# Substitutions in a minibinder against a glyoxalase

The target is a glyoxalase from Phenylobacterium sp.

Target sequence: MYAVGGESRPSAEAARSPVTPYVSYRDPKAAYAWLETAFGLEPKIYVTDDGGGLVHAEMSFRGQTIGVSRAWSDRHATPADVQGRNTQTVHLQLASDIDAHHARAVAAGAEIIRPLETQAYGDRTYLALDLEGHVWSFGQTVAPMSPAQWDAELGTSTTQRPSTR

Starting binder: MSEEFKEALQAAANLIYEANKAKDPEKIAEILEELASKAGEEELDAFDSFQTVVDLFPGKKAEIEKPLKDGKVLVIKIR

The two are predicted to dock like this:
């Protein structure tokens, strides 16, 4: 029996986030500092070797982990390696004050590629490029809407599964 | 985070470095399980970060820096 009195002990498996995006940078040291300043990601762990070189880094956002690394295999690339293109985007949902978050990002030099505005589905959103040209998406729900409500507004048909007919 | 757990973390780092040199993964698992048994709720985040580094960089010398909630920085050296 695990501990009389109902206390749980941590296990390594229970401590990990089930999904962790890793973003590849030419200069992950600079990215680590910039992402804190611009997007408010929080330092979580920063690991160096004997020469002071970055080995591994993680940041957190609302308790979730985001990896910050070099392109660590020949199947990984940074935006500069592929003509500024991205094949994935990390979306961060804020609990509050996306206007302040947006102002912070602009002040830090982020390039806004889709302006901050409230969408028909009730979220306020914007898109920005980070210091190396990765696209980040930010949102905050400001008017919670059901699928029925946005379907009526937008003329869509929302389901969890595609039709089998 | 208790000072006792911080000391246990550094002791575990030292033992894991030696176990990696000996290529003894069963010993590494034992060390991690013993360390985990000492972690309360306040220590879970630090334990998770430590295990992540141990899992990803076996046998490497490294310095781990982890900001804590009280504004202090935990520094663990794997040597």
């Amino acid at each position: 029996m695990y501990a009389v009195g109902g206390e749980s002990r941590p296990s390594a498996e229970a401590a990990r986030s089930p999904v962790t995006p890793y973003v590849s940078y030419r200069d992950p040291k600079a990215a680590y500092a910039w992402l804190e300043t611009a997007f408010g990601l929080e330092p979580k762990i920063y690991v160096t070797d004997d020469g002071g070189g970055l080995v591994h880094a993680e940041m957190s956002f609302r308790g979730q982990t985001i990896g910050v690394s070099r392109a660590w295999s020949d199947r990984h690339a940074t935006p500069a390696d592929v003509q500024g293109r991205n094949t994935q985007t990390v979306h961060l949902q804020l609990a509050s004050d996306i206007d302040a978050h947006h102002a912070r990002a602009v002040a830090a030099g982020a390039e806004i590629i889709r302006p901050l505005e409230t969408q028909a589905y009730g979220d306020r959103t914007y898109l920005a490029l980070d210091l190396e040209g990765h696209v980040w998406s930010f949102g905050q729900t400001v008017a919670p809407m059901s699928p029925a409500q946005w379907d009526a507004e937008l003329g869509t048909s929302t389901t969890q599964r595609p039709s089998t007919r | 985070m208790s000072e006792e757990f911080k000391e246990a973390l550094q002791a575990a780092a030292n033992l894991i470095y030696e176990a990696n040199k000996a290529k003894d993964p069963e010993k590494i698992a034992e060390i991690l399980e013993e360390l985990a048994s000492k972690a309360g709720e306040e220590e879970l985040d630090a334990f998770d970060s430590f295990q992540t580094v141990v899992d990803l960089f076996p046998g490497k010398k490294a310095e781990i820096e982890k900001p804590l909630k009280d504004g202090k920085v935990l520094v663990i050296k794997i040597r």

All structures and binding outcomes described here are computed predictions, not measurements.

## S49N/F57L

The S49N/F57L mutant is predicted to bind worse than the starting binder, which remains the working design. Binder S49, in helix 3, rests against target I45, while F57, in the following loop, covers target V55 and H56. The mutant cannot be placed reliably on the target. Asparagine may be too large beside I45, but the two effects are not separated.

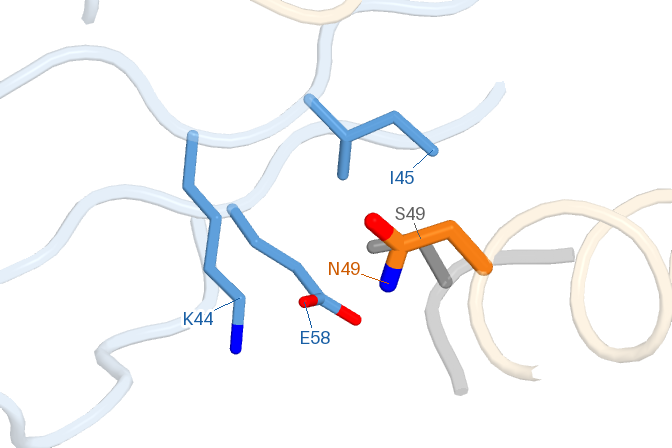
S49N near target K44, I45 and E58, with the old side chain gray, the new one orange and target residues blue. Throughout, dashed lines are the polar contacts of just the one model drawn; a bond that most other predictions lack is treated as absent in the text.

## T52S/V53A/I64V/E65Y

Computed binding goes down with T52S/V53A/I64V/E65Y. In helix 3, T52 only grazes the target, but V53 meets target V47. In strand 1, I64 lies against target I45 and V47, and E65 pairs its backbone with target Y46. Trimming V53 and I64 plausibly loosens the hydrophobic packing, although no dependable complex emerges to confirm it.

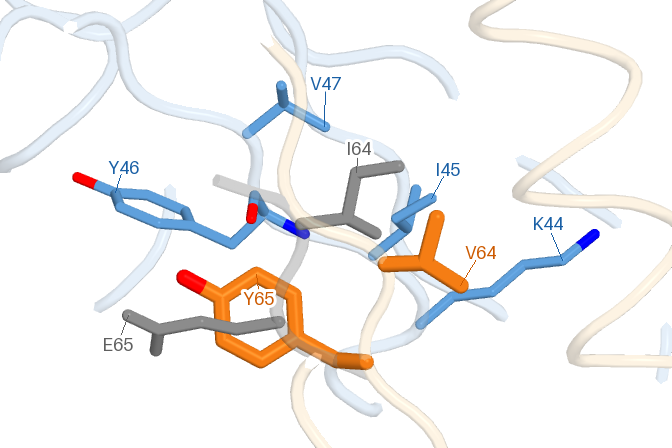
E65Y and I64V laid onto the earlier pose, beside target K44, I45, Y46 and V47.

## A62I/K66I/P67T

With A62I/K66I/P67T, all in strand 1, the design is predicted to bind better. I62 packs against target V47 and T48, which alanine hardly reached. T67 keeps proline's contact with target P43 and adds a backbone hydrogen bond to target K44, while position 66 gives up its bond to that residue. Unlike proline, threonine has a backbone NH, which probably helps extend the strand pairing.

Binder E65 also settles onto target Y46. Helix 3 loses its salt bridges from D48 and D55 to target K44 and R16, and its packing from Q51 onto target A12. The three substitutions share the credit and enter the working design.

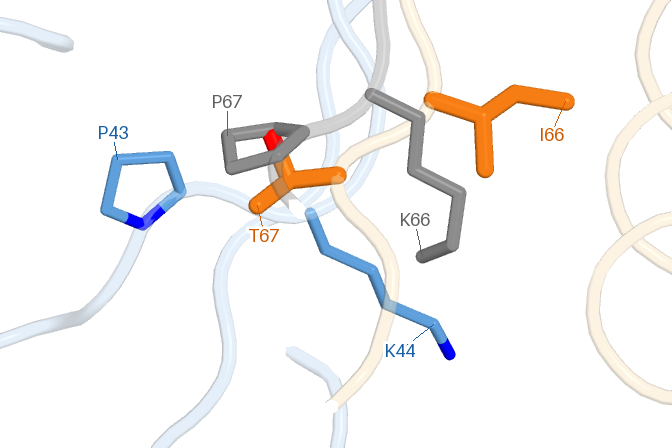
P67T and K66I beside target P43 and K44.

## L56N/K61E/I62A

L56N/K61E/I62A sends computed binding down. N56 in helix 3 still meets target H56, as leucine did, but A62 surrenders the packing on target V47 and T48. Loop residue K61 lay against target D50, so glutamate there brings two negative charges together. The binder shifts, regaining the salt bridge from D55 to target R16 but losing contacts with target I45, V47 and V55. Repulsion and poorer packing may both contribute.

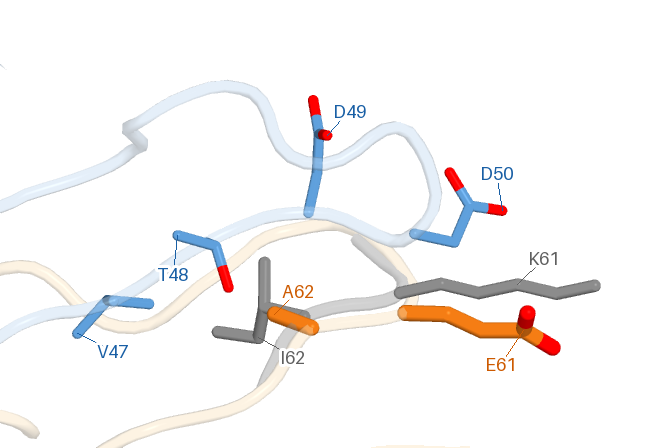
I62A and K61E with target V47, T48, D49 and D50.

## D48E/D55F

The helix 3 mutant D48E/D55F is predicted to bind worse. Neither aspartate makes much contact in the working design. The longer E48 reaches target A15 and R16, hydrogen-bonds to the backbone of target S17 and forms a salt bridge with target K44, while F55 just brushes R16. These contacts belong to a different binding pose, and they do not explain the decline.

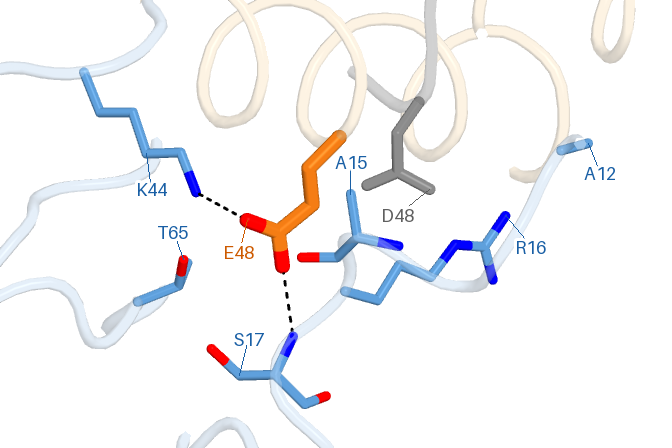
D48E among target A12, A15, R16, S17 and K44.

## A36R/D48N/Q51E/E63D

Computed binding goes up with A36R/D48N/Q51E/E63D, which becomes the working design. In helix 2, R36 reaches target R9 and P10 where alanine had no lasting contact, though it puts like charges close together. In helix 3, Q51 only skimmed target A12, whereas E51 forms a salt bridge with target R9. Position 48 stays peripheral, and D63 preserves the backbone bond to target T48. The new charge pair may help, but its effect is not isolated.

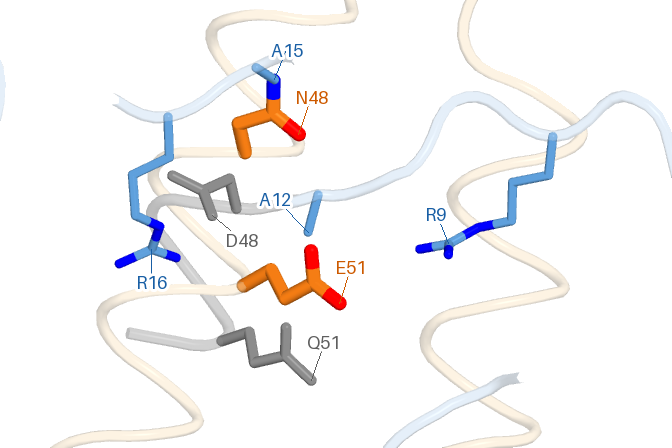
D48N and Q51E with target R9, A12, A15 and R16.

## P25F/A29W/F47H/S49F

P25F/A29W/F47H/S49F is predicted to bind far worse, and its placement is uncertain. Binder P25 and A29, in helix 2, have no persistent target contact, and F47 in helix 3 only grazes target R9. S49 sits directly against target I45, where phenylalanine may not fit. The new aromatics in helix 2 could also disturb the binder's fold.

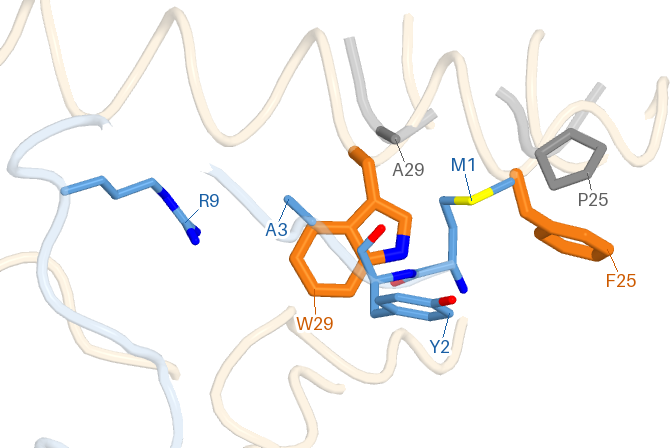
A29W and P25F laid onto the earlier pose, with target M1, Y2, A3 and R9.

## V53T/F57H

With V53T/F57H, computed binding goes down sharply. Binder V53 lay against target V47, and F57 against target V55 and H56. Both replacements roughly keep the shape while adding polar atoms, which are costly to bury without a partner. That cost is an inference, since the mutant has no well-defined position on the target.

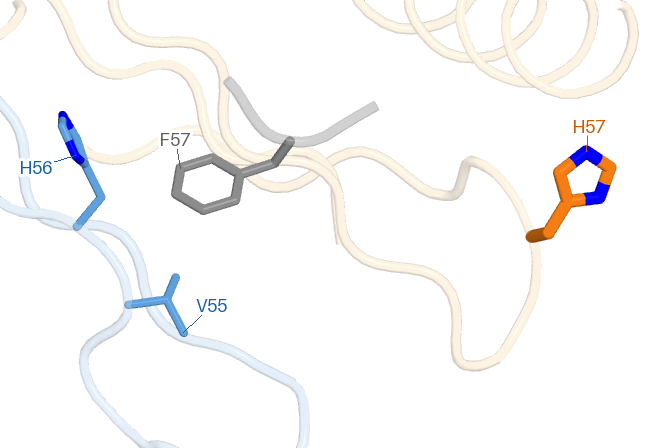
F57H laid onto the earlier pose, beside target V55 and H56.

## L56V

L56V alone is predicted to bind worse. Leucine at the end of helix 3 reaches target H56, and the shorter valine makes no lasting contact. Lost reach is a likely cause, perhaps compounded by valine's poorer fit to helical geometry.

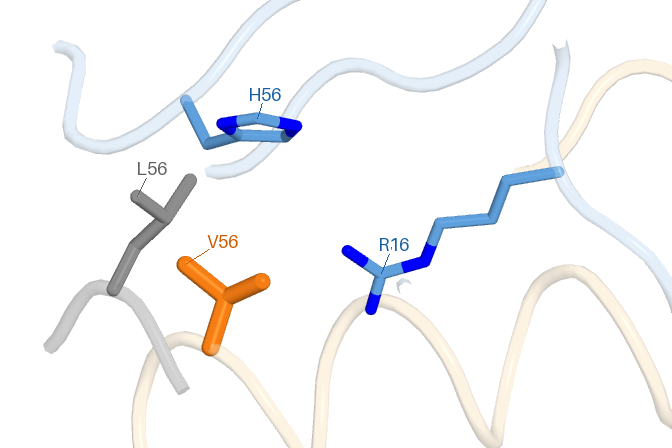
L56V with target R16 and H56.

## F57N

Computed binding also goes down for F57N. The binder's phenyl ring covered target V55 and H56, while asparagine scarcely reaches V55. This loop position appears to prefer a sizeable nonpolar side chain to a small polar one.

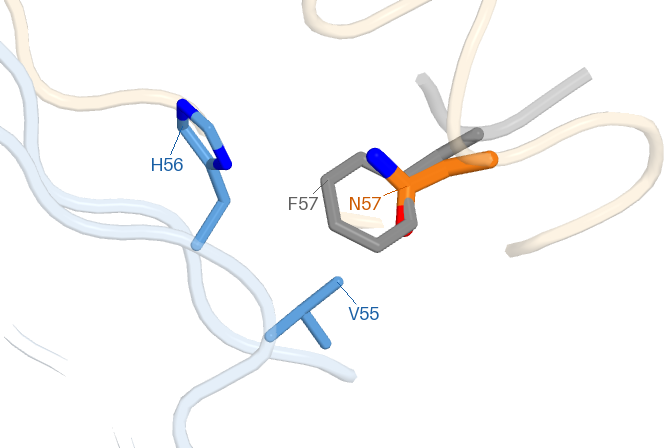
F57N beside target V55 and H56.

## R36S

R36S leaves computed binding about the same, and the working design keeps arginine. Serine drops the helix 2 contacts with target R9 and P10, but also removes a positive charge next to R9. Either these effects cancel or both are small, which suggests that R36 did not drive the earlier gain.

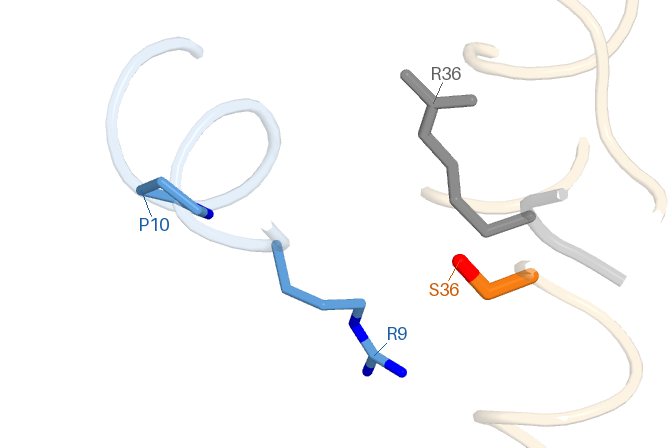
R36S beside target R9 and P10.

## F47E/N48M/E65W/T67V

The F47E/N48M/E65W/T67V mutant is predicted to bind much worse, with no trustworthy placement. Binder F47 and N48 are marginal to the interface. E65 and T67 are central, pairing their backbones with target Y46 and K44 and packing along target P43, K44 and Y46. A bulky tryptophan or the loss of threonine's hydroxyl might upset that strand, though the helix 3 substitutions cannot be excluded.

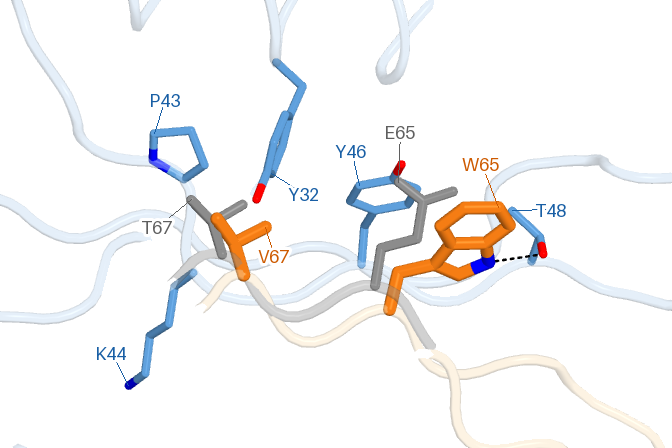
E65W and T67V with target Y32, P43, K44, Y46 and T48.

## D55N/F57L

D55N/F57L is predicted to bind better and is carried forward. Binder position 57 trades phenylalanine's contacts with target V55 and H56 for leucine's with target V47, staying nonpolar. Position 55 loses a charge and has no stable target contact before or after. Either substitution could be responsible. Leucine is evidently acceptable here, so the decline with S49N/F57L may reflect N49 or the different background.

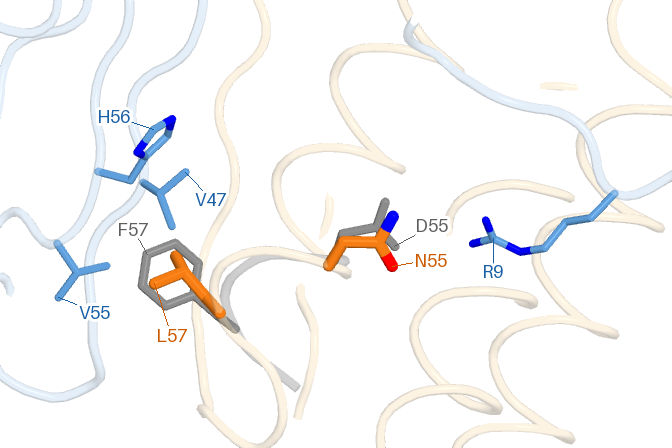
F57L and D55N with target R9, V47, V55 and H56.

## E33R/N55F/L57V/E65L

Computed binding falls steeply with E33R/N55F/L57V/E65L. Binder E33 and N55, in helices 2 and 3, have no regular target partners, whereas L57 meets target V47 and E65 both packs and pairs with target Y46. Shortening L57 or replacing E65 could weaken those contacts, but the complex is too uncertain to show which matters.

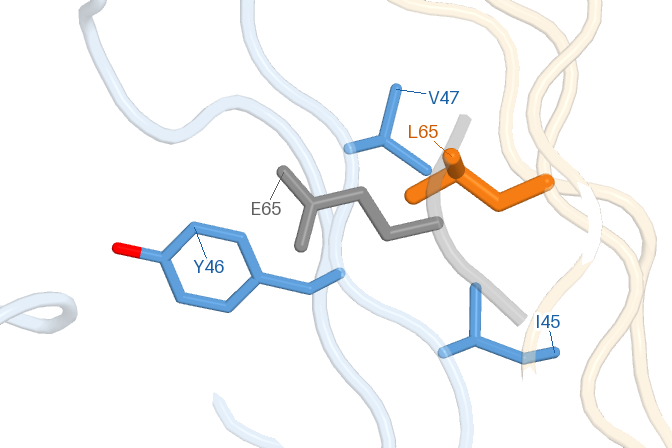
E65L laid onto the earlier pose, beside target I45, Y46 and V47.

## E51G/V53P/D63N

E51G/V53P/D63N is predicted to bind far worse. Binder E51 no longer holds a target contact in the working design, nor does glycine, and N63 retains the backbone bond to target T48. Position 53 moves from target V47 to I45 as the binder shifts. Although N48 picks up target A15, binder L57, E65 and T67 lose their packing against target V47, Y46 and K44, respectively. Glycine and proline both destabilize helices, so a distorted helix 3 is a reasonable explanation.

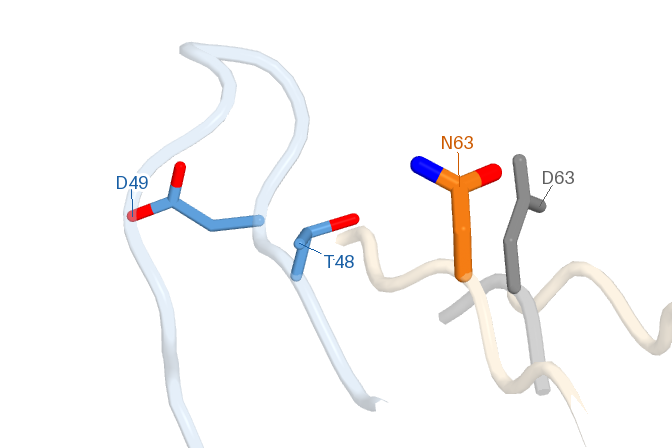
D63N beside target T48 and D49.

## L32T

The single substitution L32T brings computed binding down a long way. Neither side chain at this helix 2 position holds a target contact, yet the interface rearranges. Binder V53 and L57 leave target V47, E65 loses its packing on target Y46, and T52 and V53 settle against target I45. Leucine probably supports the binder's core, which a smaller, polar threonine would do less well.

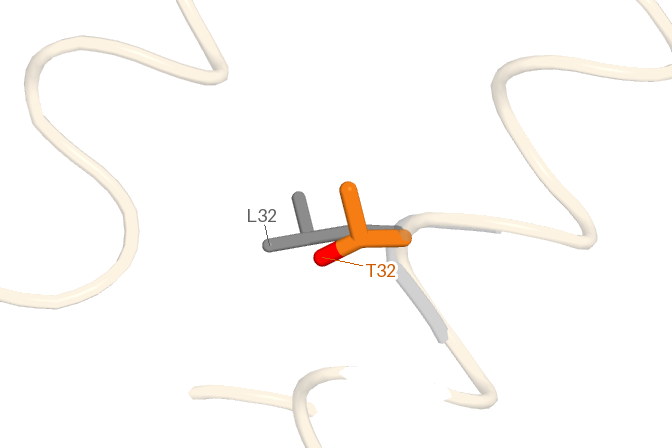
L32T, with the old binder laid onto the new pose and no target residue close enough to draw.

## I78V

I78V is predicted to bind better and joins the working design. This strand 2 position makes no sustained target contact with either side chain, and the only change at the interface is that binder L57 no longer packs against target V47. The contacts do not explain the gain.

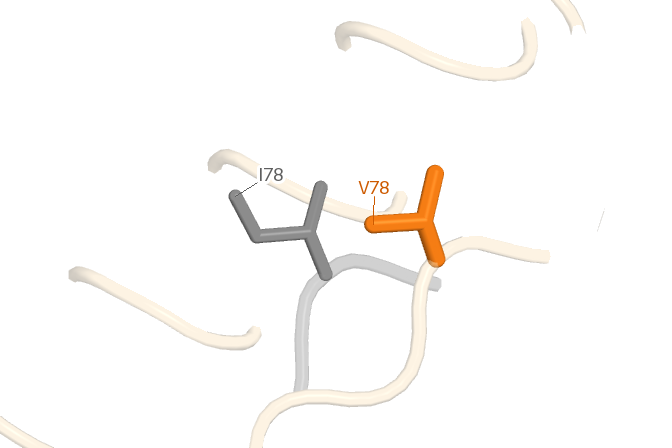
I78V, with no target residue close enough to draw.

## I28V

Computed binding is essentially unchanged by I28V, so the working design keeps isoleucine. Neither residue engages the target from this site in helix 2. Binder I62 loses its contact with target T48, apparently at little cost.

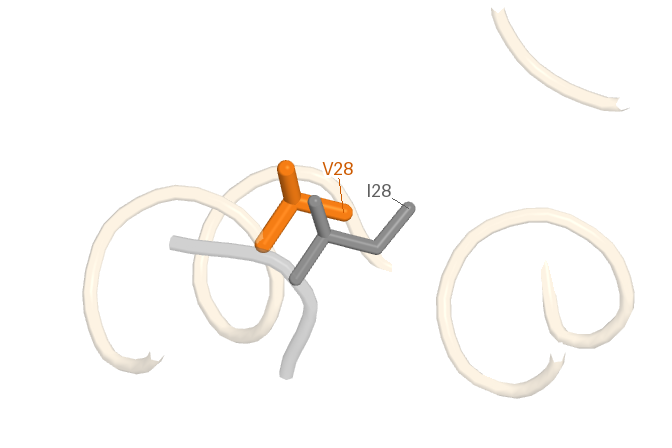
I28V, with no target residue near enough to show.

## The final design and what the target favors

The best design carries A36R/D48N/Q51E/D55N/F57L/A62I/E63D/K66I/P67T/I78V. It is predicted to bind far better than the starting binder, and its interface is modelled with confidence.

Final sequence: MSEEFKEALQAAANLIYEANKAKDPEKIAEILEELRSKAGEEELDAFNSFETVVNLLPGKKIDIEITLKDGKVLVIKVR

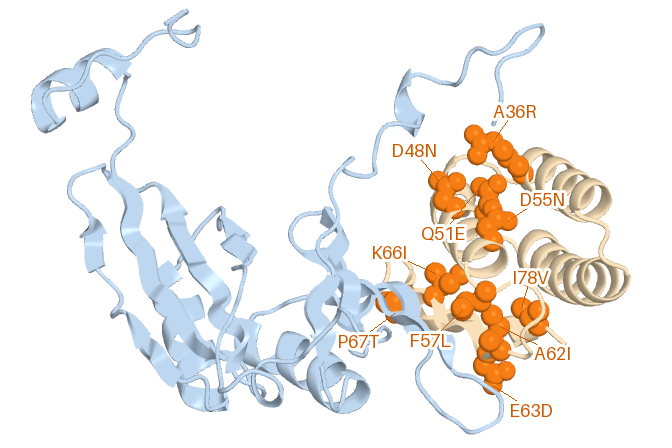
The final complex, with the target pale blue, the binder pale orange and side chains that differ from the start as orange spheres.

The predictions favor a binder strand paired along target P43 to T48. Binder D63, E65 and T67 make backbone hydrogen bonds with target T48, Y46 and K44, which argues against proline at 67. Isoleucines at 62 and 64 cover target V47, and E65 lies against target Y46. Every mutant replacing E65 is predicted to bind worse, though none changes it alone. Binder K61 and R79 supply positive charge beside target D50, where an acidic neighbor seems best avoided.

From helix 3, the predictions favor a small residue at 49 against target I45 and a nonpolar valine at 53 against target I45 and V47, both judged from combined substitutions. Leucine is preferred to valine at 56, and leucine or phenylalanine suits 57 better than a polar residue, although neither position holds a steady contact in the final complex. Extra contacts around target A15 and R16 do not ensure better computed binding. The supporting fold appears to matter too, so the predictions favor keeping leucine at 32 and leaving glycine and proline out of helix 3.